# Editing a nanobody against a Flavobacterium DUF4890 protein

The surface this nanobody covers is largely helical, with small hydrophobic side chains and a tyrosine set among acidic residues and lysines. It belongs to our target, a DUF4890 domain-containing protein from Flavobacterium sp. Every complex here is a computed model, and every binding outcome is a prediction rather than a measurement.

Target sequence: MKNSTLFIMVFLATVSTGFAQKATSDQQALALTEKMQTQIKFNDDTKAKVYAINLDFIVKTQQLRDSDAGKAQKFKSLKSYDDKRATELKKVLTPSEYKLFETFREENREEMKQRYKDRKNE

Starting nanobody: QVQLVESGGGLVQAGGSLRLSCTASGYTSGILSLAWYRQAPGKERELVAAISINGMTMYADSVKGRFTISRDNTKNTVSLQMDSLKPEDTAVYYCNAFVRVGGGGSVADFWGQGTQVTVSS

A model of the two together, with the target as the first chain:
Amino acid sequence: MKNSTLFIMVFLATVSTGFAQKATSDQQALALTEKMQTQIKFNDDTKAKVYAINLDFIVKTQQLRDSDAGKAQKFKSLKSYDDKRATELKKVLTPSEYKLFETFREENREEMKQRYKDRKNE
Amino acid sequence: QVQLVESGGGLVQAGGSLRLSCTASGYTSGILSLAWYRQAPGKERELVAAISINGMTMYADSVKGRFTISRDNTKNTVSLQMDSLKPEDTAVYYCNAFVRVGGGGSVADFWGQGTQVTVSS
Repeated sequence: MKNSTLFIMVFLATVSTGFAQKATSDQQALALTEKMQTQIKFNDDTKAKVYAINLDFIVKTQQLRDSDAGKAQKFKSLKSYDDKRATELKKVLTPSEYKLFETFREENREEMKQRYKDRKNE
Repeated sequence: QVQLVESGGGLVQAGGSLRLSCTASGYTSGILSLAWYRQAPGKERELVAAISINGMTMYADSVKGRFTISRDNTKNTVSLQMDSLKPEDTAVYYCNAFVRVGGGGSVADFWGQGTQVTVSS
């Protein structure tokens, strides 16, 4: 399984059932954006745009989860949404901020894999 | 293309209030957020307030509790209520739309012409 695919699956599960039970899409987008701001240190102008991009991504992923699409189509669509999100972020973040985003994106994938393994062993 | 038309600027005494308004037209279906920015002489343009398509708001620390951003989705209008105005709020205020402008993750800012706000002591 590719690292991007595993991250996307764990991210969907975390967003859907994760830290804030019954959290609205705007609450989830804010939490994600604030985590990213802590990691990347972007300013308030950038934060507002990152939030708008993350909100759209989260709404689309929730709609995909609730759709009748098959498992393979859901993986394909989610990868497409995540790739578009990264492309949009590249236009909003400075080159150095975007490099940090990609670094923390990989670290976040590894952290999510470990949390998933730990939860299964409980 | 998105066109933005601002109104409501002017001269006001410290402690007073103004309401700015901005109407978006053109390619409005791609708007991700609407915002107000300001630029004082000799300073960089800075975010004042933003509102997402779902209505979530963000404010600069310097204006929290004094300014309120709102939108009317039926008219594609964003407003900034500015209360308890201070001389340091003096600036040109710009309406902004952050817009998805094509496939493949293209985003861009669109700006109004700006409206002057002057707060006298």

Residues are numbered sequentially along each chain, not by an antibody scheme. Each variant is built on the best design so far and compared with it.

## 1. Phe98Val

The binder's Phe98, in CDR3, rests against target Lys49, Ala52, Ile53 and Val92. Swapping it for valine is predicted to lower affinity sharply.

The model finds no convincing way to dock this variant. Valine is still hydrophobic, but probably too short to span the patch the ring covers.

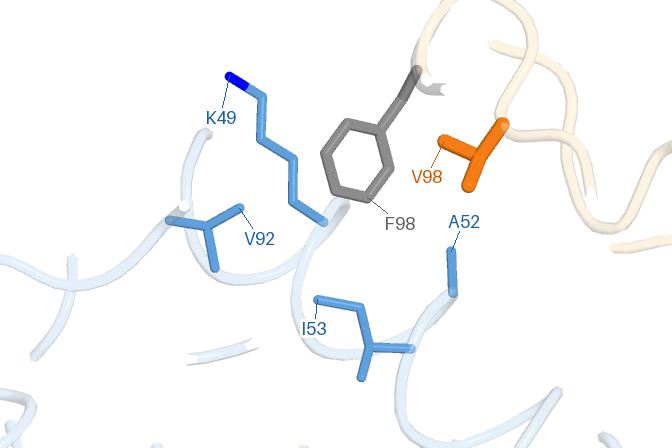
Phe98Val beside target Lys49, Ala52, Ile53 and Val92, with the old side chain gray, the new one orange and target residues blue. Dashes in these pictures mark polar contacts in a single prediction; only those that persist from model to model count as bonds in the text.

## 2. Arg100Leu + Ser106Ala

In CDR3, Arg100 forms salt bridges with target Asp56 and Glu88, close to the like-charged Lys60, while Ser106 grazes target Lys91. Relative to the best design so far, predicted affinity falls steeply.

No reliable pose emerges. Leucine cannot hydrogen-bond to the acidic groups, a plausible cost, though the serine edit may contribute.

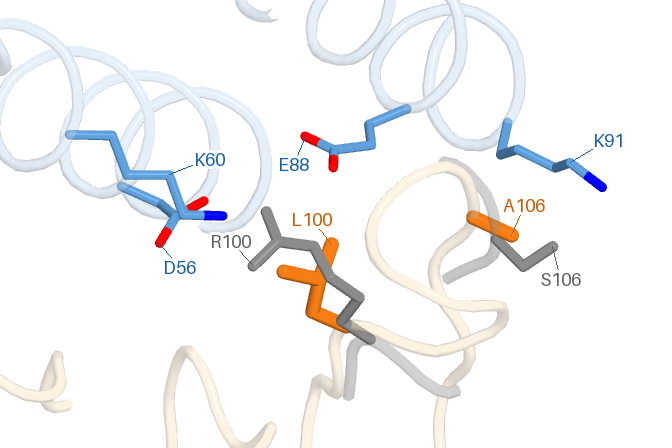
Arg100Leu + Ser106Ala with target Asp56, Lys60, Glu88 and Lys91.

## 3. Leu32Val + Ser33Asp

These CDR1 neighbors only brush target Ala52. The predicted outcome of editing both is a large loss of affinity.

The binder's placement becomes uncertain, which such light contacts do not explain. Aspartate may be costly to bury near a hydrophobic surface, or the loop may change shape.

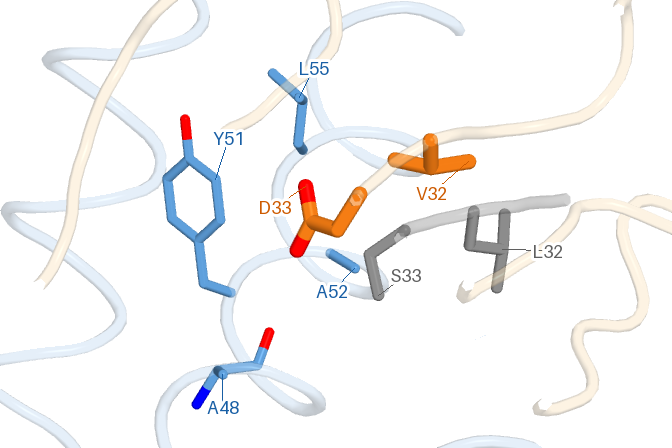
Leu32Val + Ser33Asp near target Ala48, Tyr51, Ala52 and Leu55.

## 4. Gly104Tyr + Ala108Ser

Within CDR3, Gly104 skims target Thr87, and Ala108 has no lasting contact. In this variant, the modelled interaction is strengthened, and both edits carry forward.

Tyr104 lightly touches target Lys84, while Ser108 still has no steady partner. These contacts say little about the gain; replacing glycine might restrain the loop, but neither edit is tested alone.

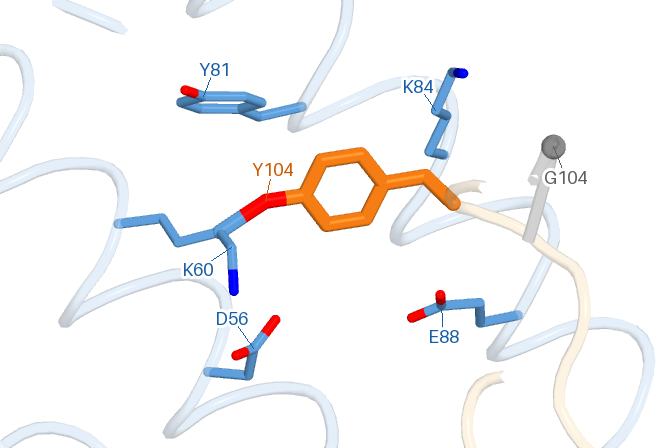
Gly104Tyr among target Asp56, Lys60, Tyr81, Lys84 and Glu88.

## 5. Arg100Val + Tyr104Trp

The binder's Arg100 pairs with target Asp56 and Glu88, and Tyr104 sits at the edge of target Lys84. The variant comes out as strongly affinity-lowering in the prediction.

It has no dependable docked pose. As with leucine, position 100 offers a nonpolar side chain to charged neighbors, though tryptophan's bulk could also matter.

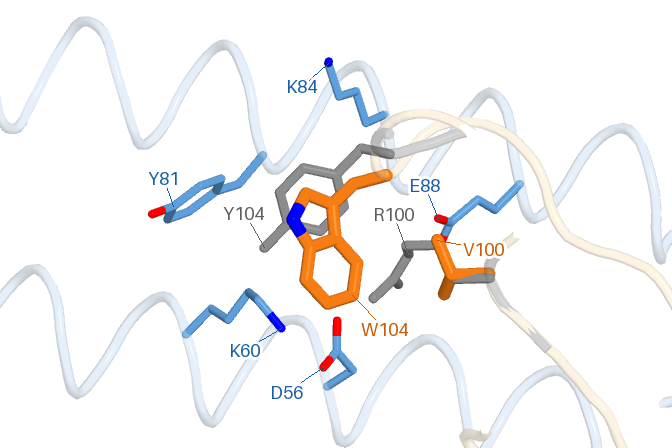
Arg100Val + Tyr104Trp laid onto the earlier design's pose, with target Asp56, Lys60, Tyr81, Lys84 and Glu88.

## 6. Ser52Phe

Consider Ser52 in CDR2, which lies against target Tyr51. With phenylalanine here, predicted affinity is raised, giving a new best design so far.

The ring keeps that contact and extends over target Ala48 and Ala52, although the binder's Val107 lets go of target Lys91. Alanines leave room on a helix face, and phenylalanine probably fills it, burying hydrophobic surface beyond serine's reach.

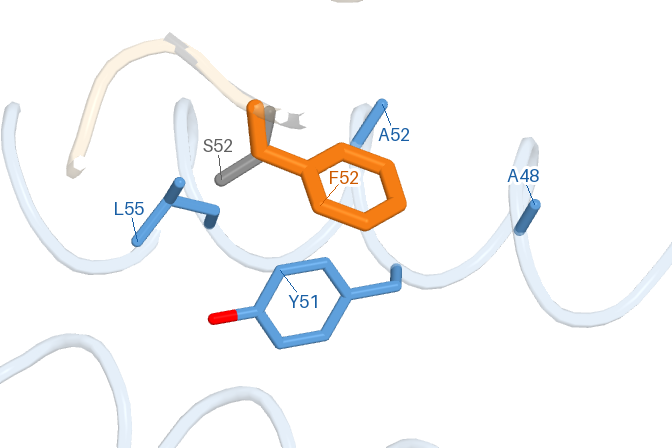
Ser52Phe against target Ala48, Tyr51, Ala52 and Leu55.

## 7. Arg100Pro + Tyr104Asn

The binder's Arg100 still bridges target Asp56 and Glu88, and Tyr104 now leans on target Tyr81 and Lys84. The prediction for this pair is a large drop in affinity.

Pro100 makes no stable contact, and Asn104 only grazes target Thr87. Losing polar bonds and aromatic packing together is the likely cause, and proline may also distort the loop.

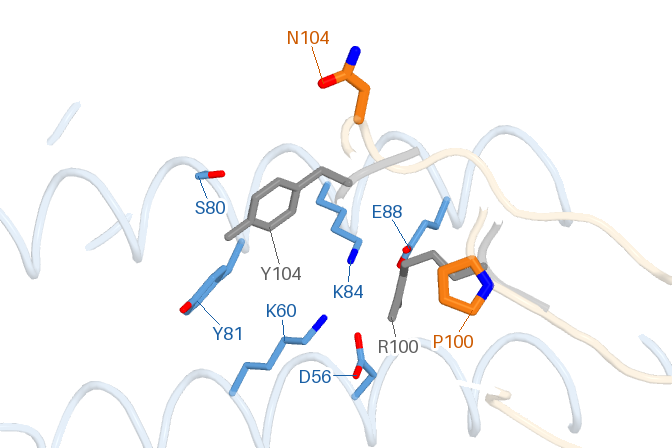
Arg100Pro + Tyr104Asn with target Asp56, Lys60, Tyr81, Lys84 and Glu88.

## 8. Met58Asp + Ser106Glu

Met58 in CDR2 nestles against target Lys47, Ala48 and Tyr51, while Ser106 brushes target Lys91. With both made acidic, the modelled interaction is greatly weakened.

Asp58 disengages, and Glu106 just reaches target Glu88, a like charge. The binder's Met56 also shifts from target Leu30 and Tyr51 toward Asp26. Stripping hydrophobic cover from that tyrosine probably hurts, though either edit could be responsible.

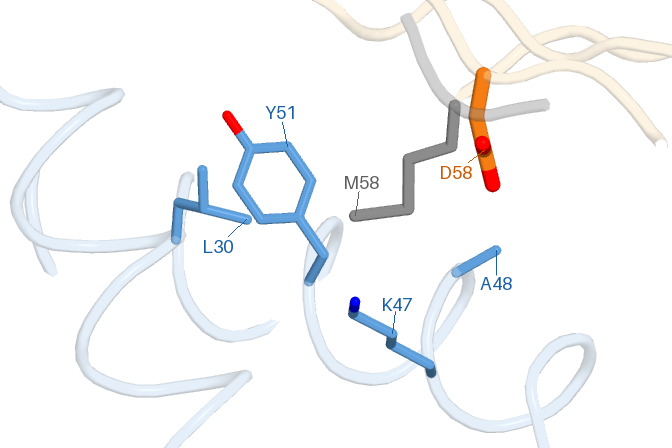
Met58Asp beside target Leu30, Lys47, Ala48 and Tyr51.

## 9. Phe98Asn + Val107Ala

The binder's Phe98 covers the patch around target Ile53 and Val92, and Val107 rests on target Glu88. Modelling marks this variant as severely affinity-lowering.

No trustworthy complex results. Both edits remove nonpolar surface, and the earlier Phe98Val result suggests that losing the ring could be enough.

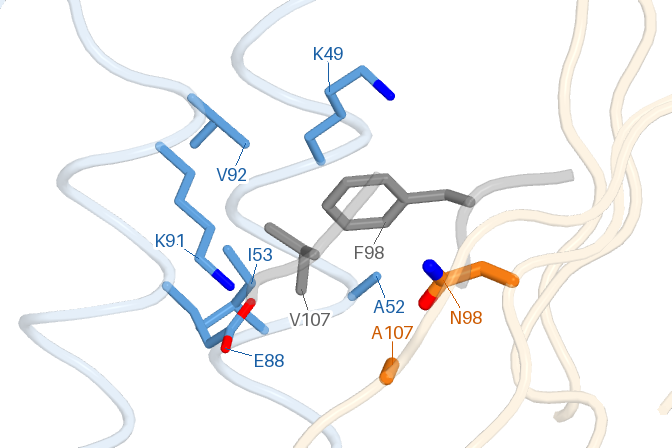
Phe98Asn + Val107Ala with target Lys49, Ala52, Ile53, Glu88, Lys91 and Val92.

## 10. Gly103Tyr + Ser106Thr

Take two more CDR3 positions: Gly103 has no regular partner, and Ser106 skims target Lys91. Predicted affinity is neither appreciably raised nor lowered, so the edits are not kept.

Tyr103 and Thr106 make glancing contact with target Lys84 and Glu88, respectively. The binder's Val107 regains target Lys91 while Tyr104 leaves target Tyr81, changes that may roughly cancel.

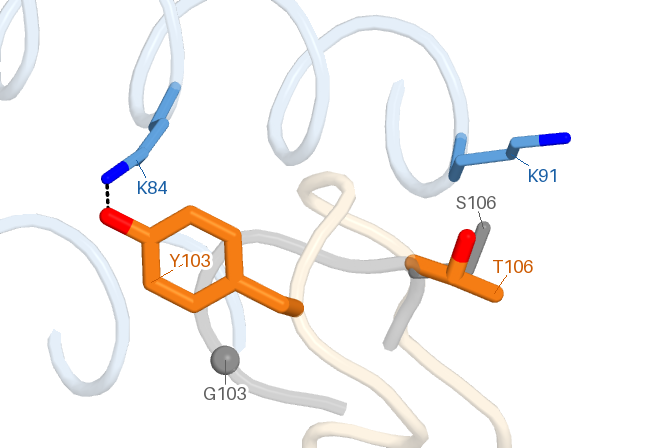
Gly103Tyr + Ser106Thr near target Lys84 and Lys91.

## 11. Phe52Trp

The binder's Phe52 lies across target Ala48, Tyr51 and Ala52. For tryptophan, the predicted result is a heavy loss of affinity.

Trp52 touches the same residues, but the binder's Met58 loses target Ala48 and Tyr104 loses target Tyr81. The larger ring probably crowds a space that phenylalanine already fills, nudging other contacts apart.

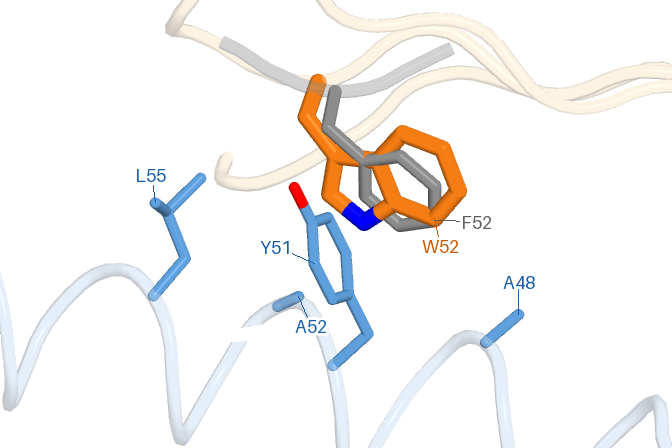
Phe52Trp against target Ala48, Tyr51, Ala52 and Leu55.

## 12. Val107Tyr + Asp109Tyr

In CDR3, Val107 contacts target Glu88, and Asp109 forms a salt bridge with target Lys49. With tyrosine at both, the computed interaction is roughly preserved, and the best design so far stays.

Tyr107 keeps the Glu88 contact and hydrogen-bonds to target Asp56, while Tyr109 lies along Lys49 without pairing charges. However, the binder's Phe98 loses target Lys49 and Val92, and Arg100 loses its bridge to Glu88. New contacts seem to be traded for old ones.

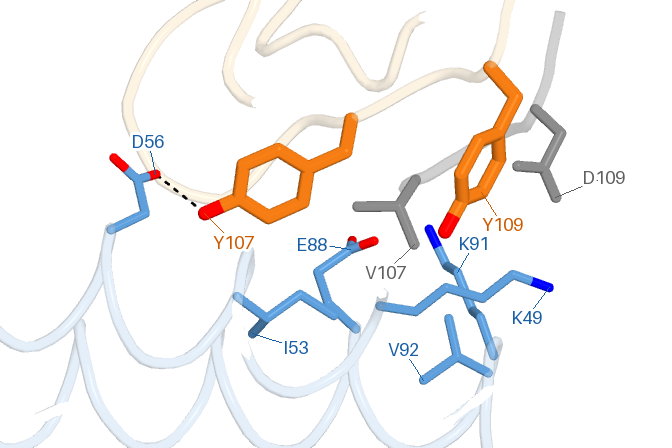
Val107Tyr + Asp109Tyr with target Lys49, Ile53, Asp56, Glu88, Lys91 and Val92.

## 13. Met56Arg + Arg100Ser

Met56 in CDR2 touches target Leu30 and Tyr51. The binder's Arg100 pairs with target Asp56 and Glu88, near Lys60. This variant is predicted to be affinity-enhancing and becomes the best design so far.

Arg56 stays on Tyr51 and adds a salt bridge to target Asp26, while Ser100 hydrogen-bonds to target Lys84 and Glu88. In the framework, Leu47's backbone replaces Tyr37 as the hydrogen-bond partner of target Asp45.

Position 100 evidently can do without a positive charge. Unlike leucine, valine or proline, serine keeps a polar side chain there, and it may also relieve repulsion from Lys60. Neither edit can be credited alone.

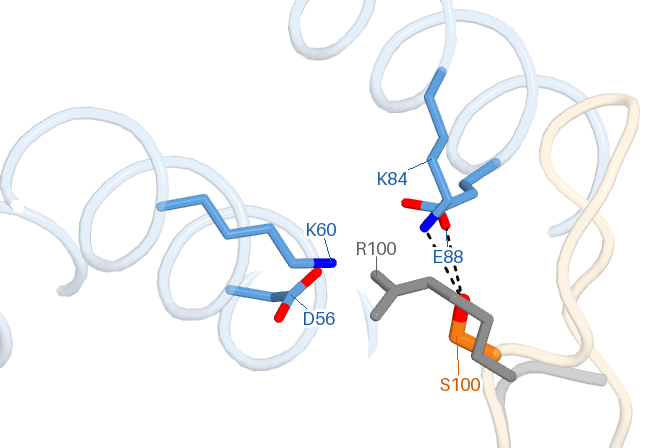
Arg100Ser among target Asp56, Lys60, Lys84 and Glu88.

## 14. Phe98Asp + Ser106Gln

The binder's Phe98 still sits on target Lys49, Ala52, Ile53 and Val92, with Ser106 just touching target Lys91. Against the best design so far, these edits lower predicted affinity drastically.

The model cannot settle on a pose. Aspartate might in principle pair with Lys49, but it suits the hydrophobic remainder of the patch poorly, making it the likelier cause.

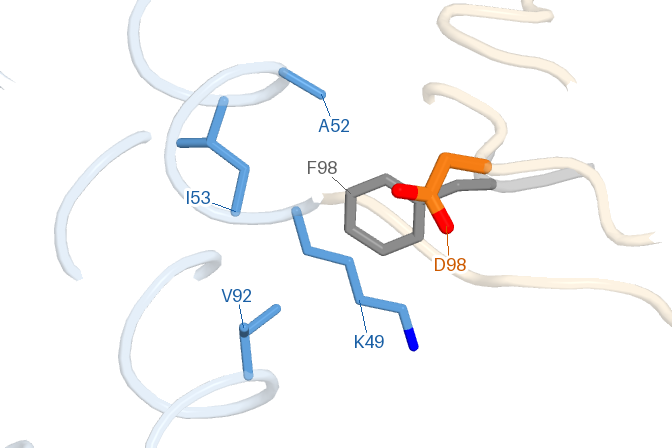
Phe98Asp laid onto the earlier design's pose, with target Lys49, Ala52, Ile53 and Val92.

## 15. Ile53Lys

The binder's own Ile53, in CDR2, leans on target Leu55. The prediction for lysine is essentially no change in affinity, and isoleucine stays.

Lys53 gives up that packing and brushes target Asp56 without forming a salt bridge. Perhaps the old contact contributes little, or a weak charge attraction compensates.

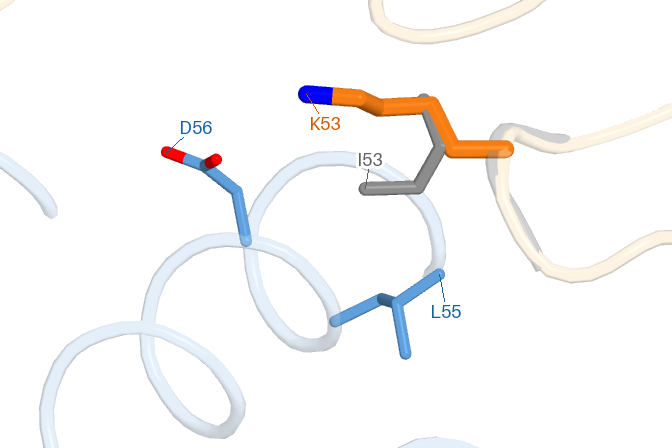
Ile53Lys near target Leu55 and Asp56.

## 16. Phe52Leu + Arg56Tyr

In CDR2, Phe52 covers target Ala48, Tyr51 and Ala52, while Arg56 contacts target Tyr51 and pairs with Asp26. In this variant, the predicted interaction is much weaker.

Leu52 no longer reaches Ala48, and Tyr56 keeps Tyr51 but loses Asp26. Reduced hydrophobic coverage and the missing salt bridge are both plausible costs.

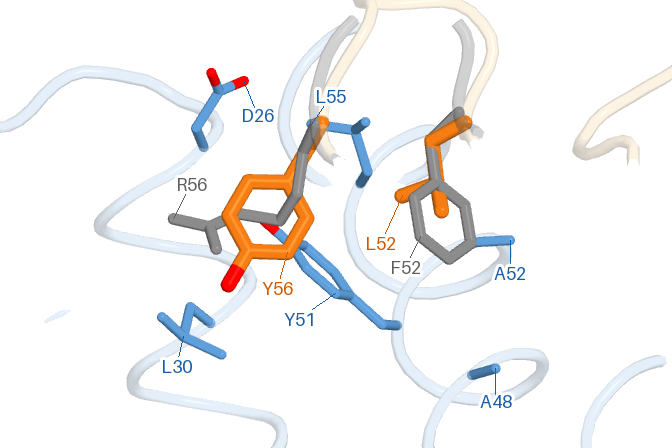
Phe52Leu + Arg56Tyr with target Asp26, Leu30, Ala48, Tyr51, Ala52 and Leu55.

## 17. Asn54Ile + Gly105Met

Asn54 in CDR2 hydrogen-bonds to target Tyr51 and rests on Leu55. Gly105 in CDR3 skims target Lys84, Thr87, Glu88 and Lys91. The pair is predicted to be affinity-lowering and is set aside.

Ile54 touches target Asp26 and Leu55 but cannot make the hydrogen bond. Met105 settles against target Phe57, Lys84, Arg85 and Glu88, while the binder's Ile53 and Val107 lose target Leu55 and Lys91, respectively. The added packing apparently fails to repay these losses.

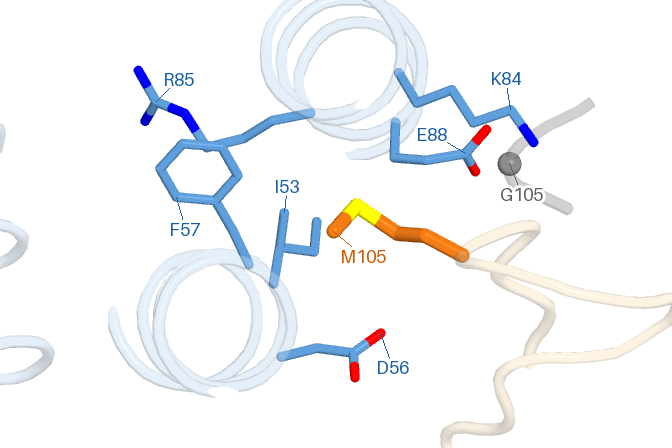
Gly105Met, with the old binder laid onto the new pose, among target Ile53, Asp56, Phe57, Lys84, Arg85 and Glu88.

## The final design

The overall best is variant 13, carrying Ser52Phe + Met56Arg + Arg100Ser + Gly104Tyr + Ala108Ser. Its interface is modelled with confidence, and its predicted binding is far better than the starting nanobody's.

Final sequence: QVQLVESGGGLVQAGGSLRLSCTASGYTSGILSLAWYRQAPGKERELVAAIFINGRTMYADSVKGRFTISRDNTKNTVSLQMDSLKPEDTAVYYCNAFVSVGGYGSVSDFWGQGTQVTVSS

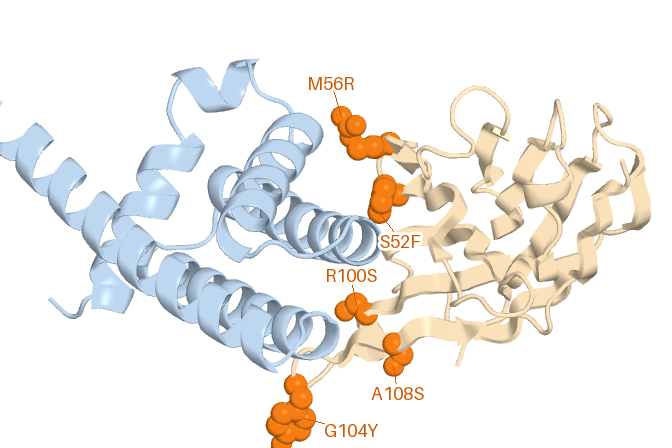
The whole final complex, with the target pale blue, the binder pale orange and side chains that differ from the start as orange spheres.

## What this target wants from a binder

The predictions favor phenylalanine at binder positions 98 and 52. Phe98 covers target Lys49, Ala52, Ile53 and Val92, while Phe52 fits over target Ala48, Tyr51 and Ala52, with the binder's hydrophobic Met58 alongside.

Around that core, they favor well-placed polar groups: the binder's Arg56 facing target Asp26, Asn54 bonded to target Tyr51, and Ser100 bonded to target Lys84 and Glu88. Tyrosine at binder position 104 also accompanies a predicted gain. These preferences come from paired edits, so they are less certain. Binder positions 53, 103, 107 and 109 appear more forgiving.

The models argue against smaller side chains at binder position 98, tryptophan at 52 and, more tentatively, nonpolar residues at 100 or aspartate at 33 or 58. They favor extra bulk only where it fits without displacing the contacts already in place.